The target is the DNA oxidative demethylase ALKBH2.

Target sequence: MIDSYFFKKESKCAKRKLEEKEIVAEPETKMKALDNPNEKPSSSKLSFLEENRKMDLKWKHITSESLNLDYVQLFSKTEADTLFQEAEKVIKYNTDSKVFVHGKWHNVPRKQAAYGDAGLTYTFSGSTVAAQPWSNAPFLKCIADLISSLAGGRRFNFVLVNSYKDGQDHMGEHRDDEVDLVPKSSIASLSLGQARDFVFRHKDARGRAAQRKIDPVKFELSHGSLLMMNHPTNVFWFHSLPVRKKAICPRINFTFRQMVVKK

Starting binder sequence: MKLLPGMDYGVYLQILQENQEEIKNLSAAELSGLIQQVTDIQDILEWIQDEDEDEDYEEWYEEQIQLAQDLIDFLYEQRDKARRR

Predicted structure:
Amino acid sequence: MIDSYFFKKESKCAKRKLEEKEIVAEPETKMKALDNPNEKPSSSKLSFLEENRKMDLKWKHITSESLNLDYVQLFSKTEADTLFQEAEKVIKYNTDSKVFVHGKWHNVPRKQAAYGDAGLTYTFSGSTVAAQPWSNAPFLKCIADLISSLAGGRRFNFVLVNSYKDGQDHMGEHRDDEVDLVPKSSIASLSLGQARDFVFRHKDARGRAAQRKIDPVKFELSHGSLLMMNHPTNVFWFHSLPVRKKAICPRINFTFRQMVVKK
Amino acid sequence: MKLLPGMDYGVYLQILQENQEEIKNLSAAELSGLIQQVTDIQDILEWIQDEDEDEDYEEWYEEQIQLAQDLIDFLYEQRDKARRR
């Protein structure tokens, strides 16, 4: 009797994830034409990344006050589970860092990584770091190519990876509108693992300097979902991932970007 | 206005707050760098507050997180202005 209680951890996480869905369209059926009872050789486990799924996706479009979002359940639960396992196996995060705050040193685990084309960089805590080559995480290149095909535009050549241990980990309000982005390009956010709330607030309706009443836009980013943040979203809207204390499972986010390559 | 290695984050935020007139003259690229840096500082402050569990400093952290947010808002406004020129 005791053994069954020791191994219920995974069912608890799955149950909480399902019960906390809010404004998420149900995924349609499977994206593959093939039957689901199949076995998987190791190399073929990721073959679904090479399939054309463009015509089978059911996009949700959200526009309001210069908000311009597209949302879709890109991967099935099984596909997303496979990607989560691959990410945990393959991704190498930055080294933990020490920071000095209020007269004390703190050891901060940095669960962030960047992959992309040669010559691309990203800045962490004032330090500029080269993106890792795609060869260190080939599955990320496949996802970038899939998303580029879905966007019908310029190639996504960079991805920032953020790992959230649990619901205590969060992201404050910001905009992803760096100068190194291709002008007016979209940012593609793929979510794996714990579903989390994502909140958009208009720049003219935040804080004490608010000049207009514009309601925030909130919805849940589900396991295997893709959020496209299209121009001019990042000009007018801040986004955040607030604390969700009831979320006990990890989440990994992949923010694909179209970066200007300087020569 | 660099964050130097080993500089106290609270001291750095105070330096930025006290030098807002100089910040108004920065380029859009320089302002983008500051936005990234203050945003990362805010995220780290929030993480430390959650993990430190030192209730003696809870109000200090809340004040610094709010200061960082006010600076982020100011920096975005200045960058928007710099891009219009």

All structures and binding effects described here are predicted by computation, and none has been measured.

## Mutant 1: E46D/D80Q

Binder E46 rests against target H170 and hydrogen-bonds to it, while binder D80 forms salt bridges with target R175 and K203. The E46D/D80Q change seems to hurt predicted binding, so the starting design remains the baseline.

The shorter D46 keeps both interactions, but Q80 only grazes target K203, and the binder shifts. Losing two salt bridges is the likelier cause, although the mutations are not tested separately.

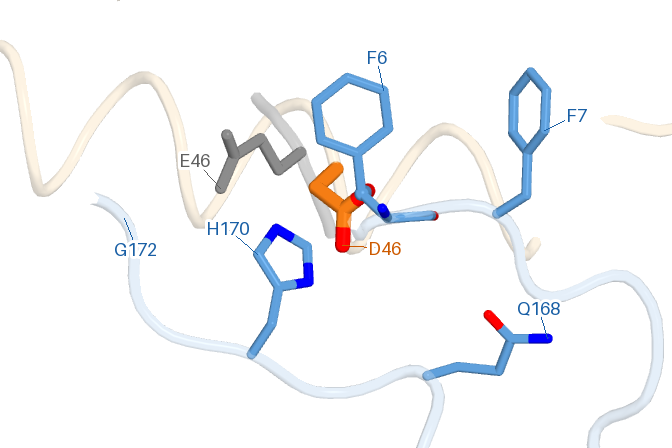
E46D near target Q168, H170 and G172, with the old side chain gray, the new one orange and target residues blue. Only one of the repeated predictions is pictured each time, with dashes for its possible hydrogen bonds; the text goes by what most predictions agree on, which may be fewer bonds.

## Mutant 2: M7P/Y61L

Binder M7, in a loop, brushes target F100, and Y61, in the binder's third helix, lies against target V101. M7P/Y61L is flagged for a predicted loss of affinity and is set aside.

P7 remains peripheral, while L61 scarcely reaches target V101. The binder moves, and its W60 loses a hydrogen bond to target H102. Leucine may cover the valine less well than an aromatic ring, though proline could also constrain the loop.

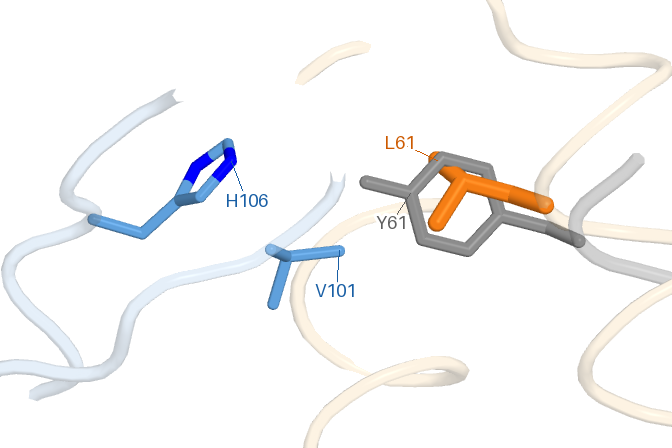
Y61L beside target V101 and H106.

## Mutant 3: T39E/D43L

In the binder's second helix, T39 has no stable partner and D43 hydrogen-bonds to the backbone of target G172. For T39E/D43L, predicted affinity is higher than the baseline's, and both mutations are carried forward.

E39 now lies against target H174 and L43 against target M171. Binder Q36 gains a hydrogen bond to the backbone of target T123, while binder D40 loses its salt bridge to target R110. The added packing plausibly outweighs the lost polar contacts, but neither mutation can be credited alone.

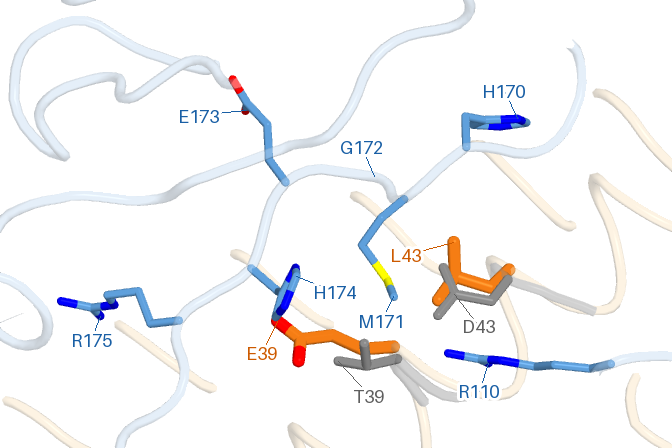
T39E and D43L with target R110 and the stretch from H170 to R175.

## Mutant 4: R79Q

Binder R79, in the third helix, pairs with target D177 but also sits near the positive charge of target R175. Given R79Q, the mutant is expected to surpass the baseline in binding, and it becomes the new baseline.

Q79 hydrogen-bonds to target R175. Turning a repulsive neighbor into a partner probably repays the lost salt bridge, even though binder R83 and R84 now approach positive target residues.

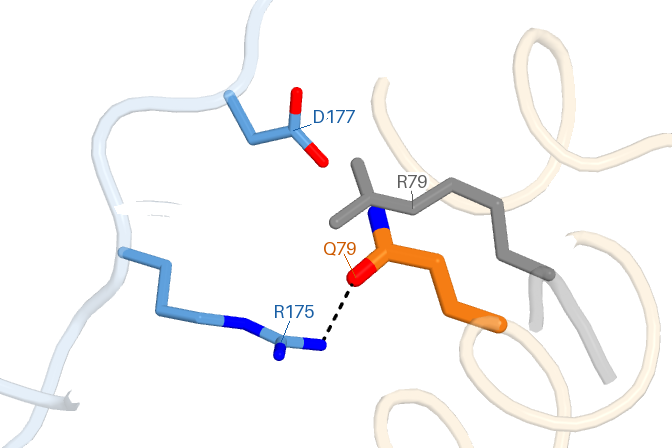
R79Q with target R175 and D177.

## Mutant 5: D8F/W60S

Binder loop residue D8 touches target F100 and V101 and hydrogen-bonds to the backbone of target H102 and G103. Binder W60 covers target V101 and H102 from the third helix. D8F/W60S appears to hurt modelled binding severely and is dropped.

F8 retains only the contact with target F100, and S60 hydrogen-bonds to target H102. Binder Y9 also loses its backbone bond to target F100. Phenylalanine cannot replace a carboxylate's hydrogen bonds, nor serine an indole's surface, so the hold on this target turn probably weakens at both positions.

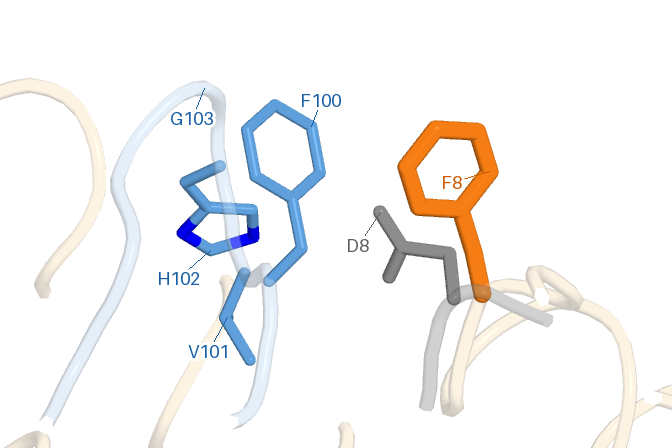
D8F beside target F100, V101, H102 and G103.

## Mutant 6: Q36S/E46A

From the binder's second helix, Q36 hydrogen-bonds to the backbone of target T123, and E46 to target H170. Q36S/E46A registers as making little difference to predicted affinity, and the baseline stands.

Neither smaller residue keeps a lasting contact. Elsewhere, binder D54 pairs with target K104, and binder L45 meets target V101. The two hydrogen bonds may be worth little in competition with water, or gains elsewhere may mask their loss.

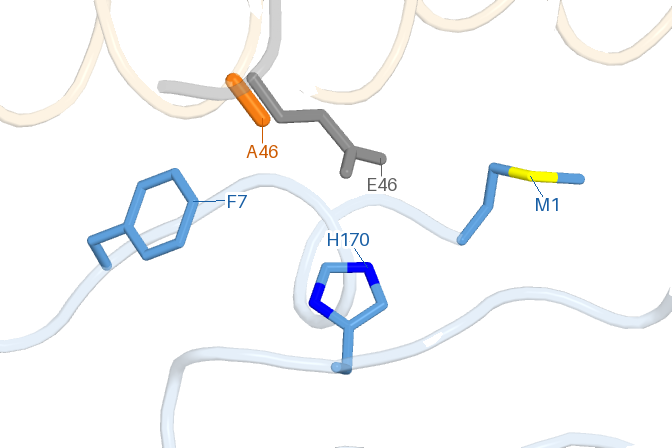
E46A with target M1, F7 and H170.

## Mutant 7: W60T/D80Y

Binder W60 lies across target V101 and H102, and binder D80 bridges target R175 and K203. For W60T/D80Y, computed affinity is far lower than the baseline's, and neither mutation is kept.

T60 reaches only target H102, Y80 finds no steady partner, and binder Y61 moves from target V101 to H102. Uncovering the valine and removing the salt bridges are both plausible costs, whose shares cannot be separated.

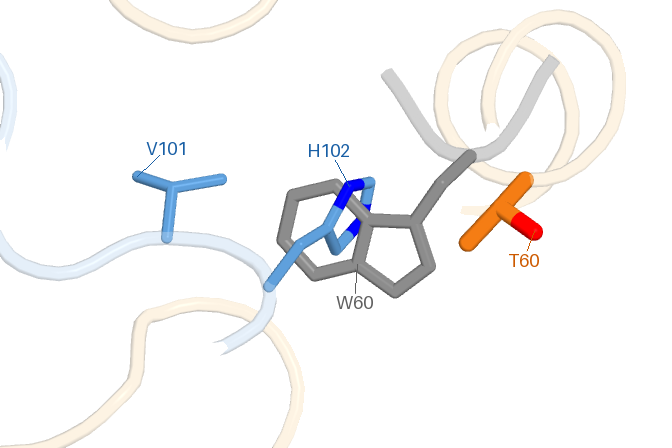
W60T beside target V101 and H102.

## Mutant 8: D50E/Q79K

Binder D50, in the second helix, makes no persistent contact, while binder Q79 hydrogen-bonds to target R175. Given D50E/Q79K, the mutant is expected to bind about as well as the baseline, which stays in place.

E50 just reaches target Q168. K79 forms a salt bridge with target D177 and hydrogen-bonds to its backbone. Positive charge at binder position 79 thus seems tolerable, suggesting that arginine's earlier drawback depends on the shape or placement of its charged group.

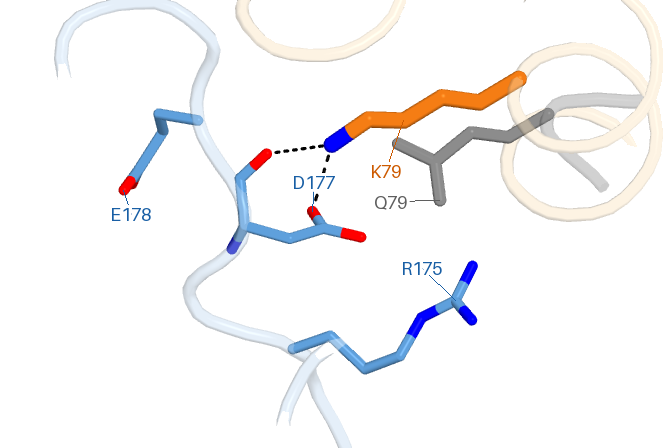
Q79K with target R175, D177 and E178.

## Mutant 9: Y76R/D80L

Binder Y76, in the third helix, nestles against target R175 and F238 and hydrogen-bonds to the R175 backbone. One turn along, binder D80 pairs with target R175 and K203. The Y76R/D80L change seems to damage predicted binding greatly and is discarded.

R76 contacts target E173 but lies near the like-charged target R206, and L80 only skims target K203. The binder shifts. Adding a positive charge while removing a negative one probably suits this basic patch poorly, as does losing the aromatic packing.

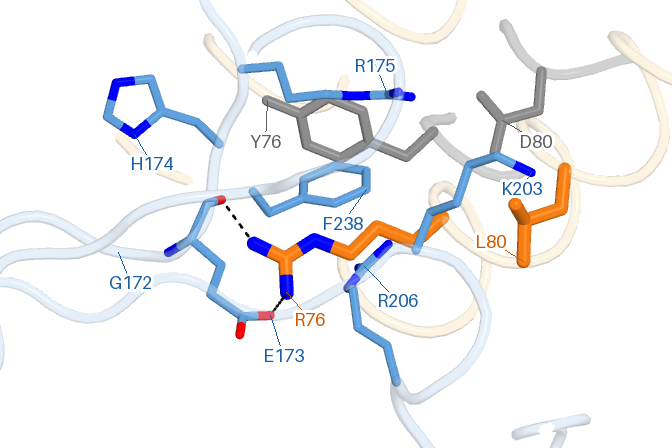
Y76R and D80L among target E173, R175, K203, R206 and F238.

## Mutant 10: D40F/E53S

Binder D40, in the second helix, touches target F124 and S125 and hydrogen-bonds to the S125 backbone. Binder loop residue E53 has no regular partner. D40F/E53S comes out roughly neutral for predicted affinity and is not adopted.

F40 leans on target R110 and S125, while S53 stays unengaged. Binder I44 loses contact with target V99 and F124, so the ring may simply trade one set of interactions for another.

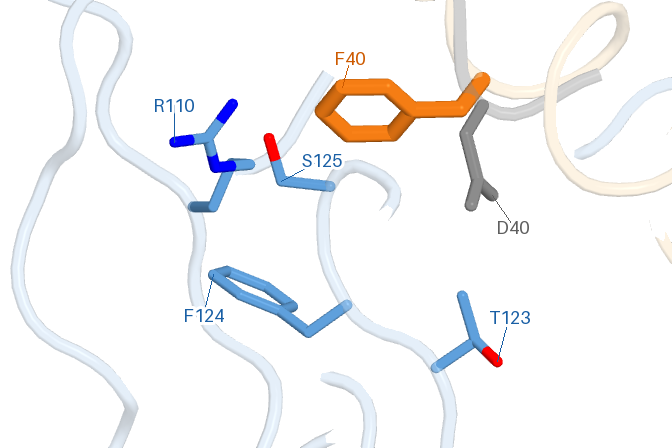
D40F with target R110, T123, F124 and S125.

## Mutant 11: Y61F

Binder Y61 rests on target V101. For Y61F, modelled affinity is similar to that of the baseline, which keeps its tyrosine.

F61 makes the same contact, and binder L45 joins it. The hydroxyl therefore looks dispensable. Taken with the poorer M7P/Y61L mutant, this suggests that the ring is the useful part.

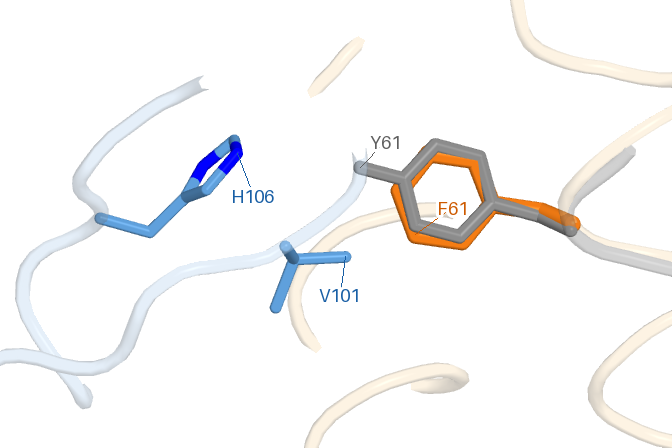
Y61F beside target V101 and H106.

## Mutant 12: E39Q/W47F

In the binder's second helix, E39 touches target H174 and W47 touches target V108. Given E39Q/W47F, binding is expected to roughly equal the baseline's, and neither mutation is retained.

Q39 hydrogen-bonds to the backbone of target E173, and F47 covers target V108 and P109. A smaller aromatic ring apparently serves this nonpolar surface, and binder position 39 may not need a charge.

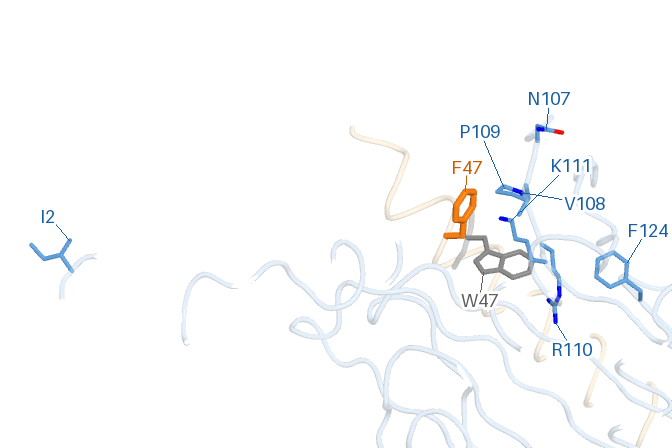
W47F near target V108, P109, R110 and F124.

## Mutant 13: L3D/E39D

Binder L3, in the opening loop, makes glancing contact with target S125, and binder E39 lies against target H174. L3D/E39D appears to weaken computed binding, leaving the baseline unchanged.

D3 meets target S127 and hydrogen-bonds to target T128, but D39 has no stable contact. The binder repositions, and its D40 loses interactions with target F124 and S125. Aspartate may be too short at position 39, or the new loop contacts may draw the binder out of place.

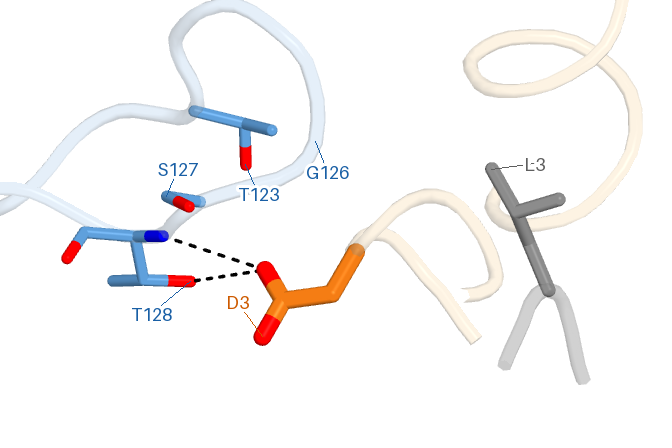
L3D near target G126, S127 and T128, with the old binder superimposed on the new pose.

## Mutant 14: L4E/Y9P

Binder loop residue L4 has no steady contact. Binder Y9, in the first helix, covers target V99 and V101, hydrogen-bonds to target S125 and pairs backbone to backbone with target F100. L4E/Y9P is flagged for a predicted drop in affinity and is not kept.

E4 remains unengaged, P9 touches only target V101, and neighboring binder D8 loses several contacts. Proline lacks both an aromatic ring and a backbone amide hydrogen, which probably loosens this segment from the target strand.

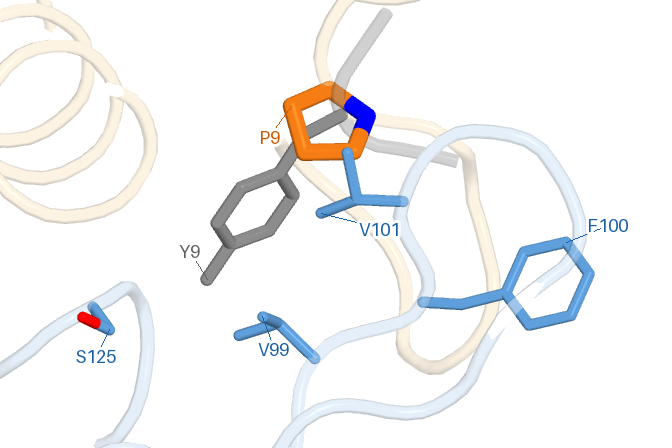
Y9P with target V99, F100, V101 and S125.

## Mutant 15: W47I/D80W

Binder W47 sits on target V108, and binder D80 pairs with target R175 and K203. For W47I/D80W, predicted affinity is lower, so the baseline holds.

I47 contacts target P109 instead, and W80 settles against target V235. That nonpolar contact seems a poor substitute for two salt bridges, although losing the ring at binder position 47 may contribute.

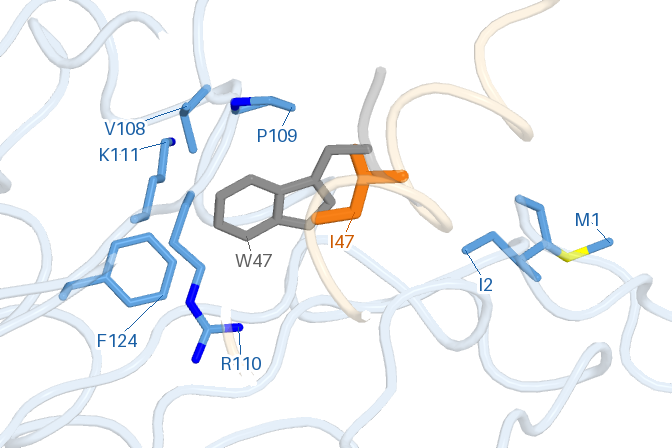
W47I near target V108, P109, R110 and F124.

## Mutant 16: Q36S/Y57D

Binder Q36 hydrogen-bonds to the backbone of target T123, and binder Y57, in the third helix, rests against target H102. Given Q36S/Y57D, the mutant is expected to bind better than the baseline, and both mutations are adopted.

S36 merely brushes target D177. D57 keeps the contact with target H102 and adds a salt bridge to target K104. Since Q36S also appears in a neutral mutant, the new charge pair is the likelier source of the gain, though Y57D is never tested alone.

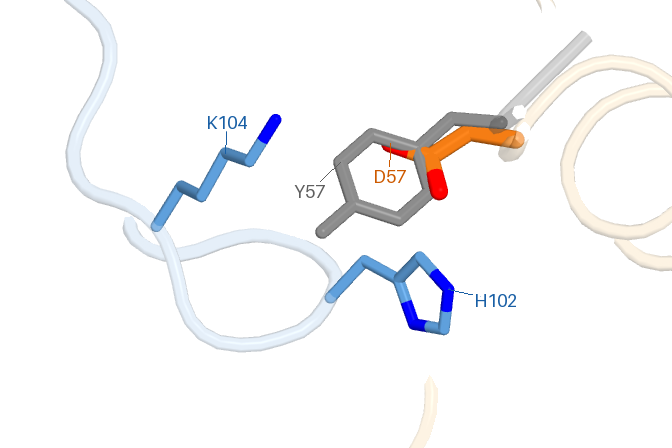
Y57D beside target H102 and K104.

## The resulting design

The best design carries Q36S/T39E/D43L/Y57D/R79Q. It is predicted to bind far better than the starting binder, and its interface is modelled with confidence.

Final binder sequence: MKLLPGMDYGVYLQILQENQEEIKNLSAAELSGLISQVEDIQLILEWIQDEDEDEDDEEWYEEQIQLAQDLIDFLYEQQDKARRR

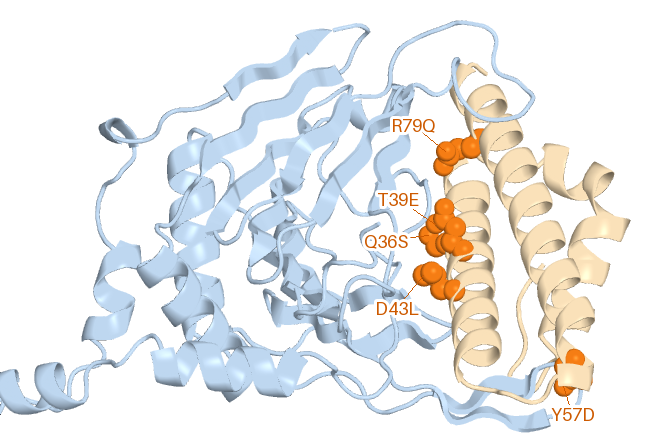
The final complex, with the target pale blue, the binder pale orange and side chains that differ from the start as orange spheres.

## What ALKBH2 wants from a binder

The predictions favor a binder that holds two regions. At the target's strands and turn from V99 to P109, they favor nonpolar cover edged with polar contacts. Binder Y9, W60 and Y61 gather around target V101, and binder I44, W47 and I48 extend the packing. Binder D8 and Y9 hydrogen-bond to the target backbone, while binder D54 and D57 pair with target K104. Phenylalanine appears acceptable at binder positions 47 and 61.

At the basic patch of target R175, K203 and R206, the predictions favor carboxylates at binder positions 73 and 80, tyrosine at 76, and glutamine over arginine at 79, where lysine is also tolerated. Every mutant that replaces binder D80 fares worse, though each carries a second mutation. Binder E39 and L43 are favored as a pair, but neither shows a steady contact in the final model, so their role is less certain. Binder positions 36, 40 and 46 appear forgiving.

The predictions argue against small residues at binder position 60, disruption of the backbone contacts made by 8 and 9, loss of the rings at 47, 61 and 76, and removal of the charge at 80. These cautions all rest on double mutants, and they are best supported at 60 and 80, where different substitutions point the same way.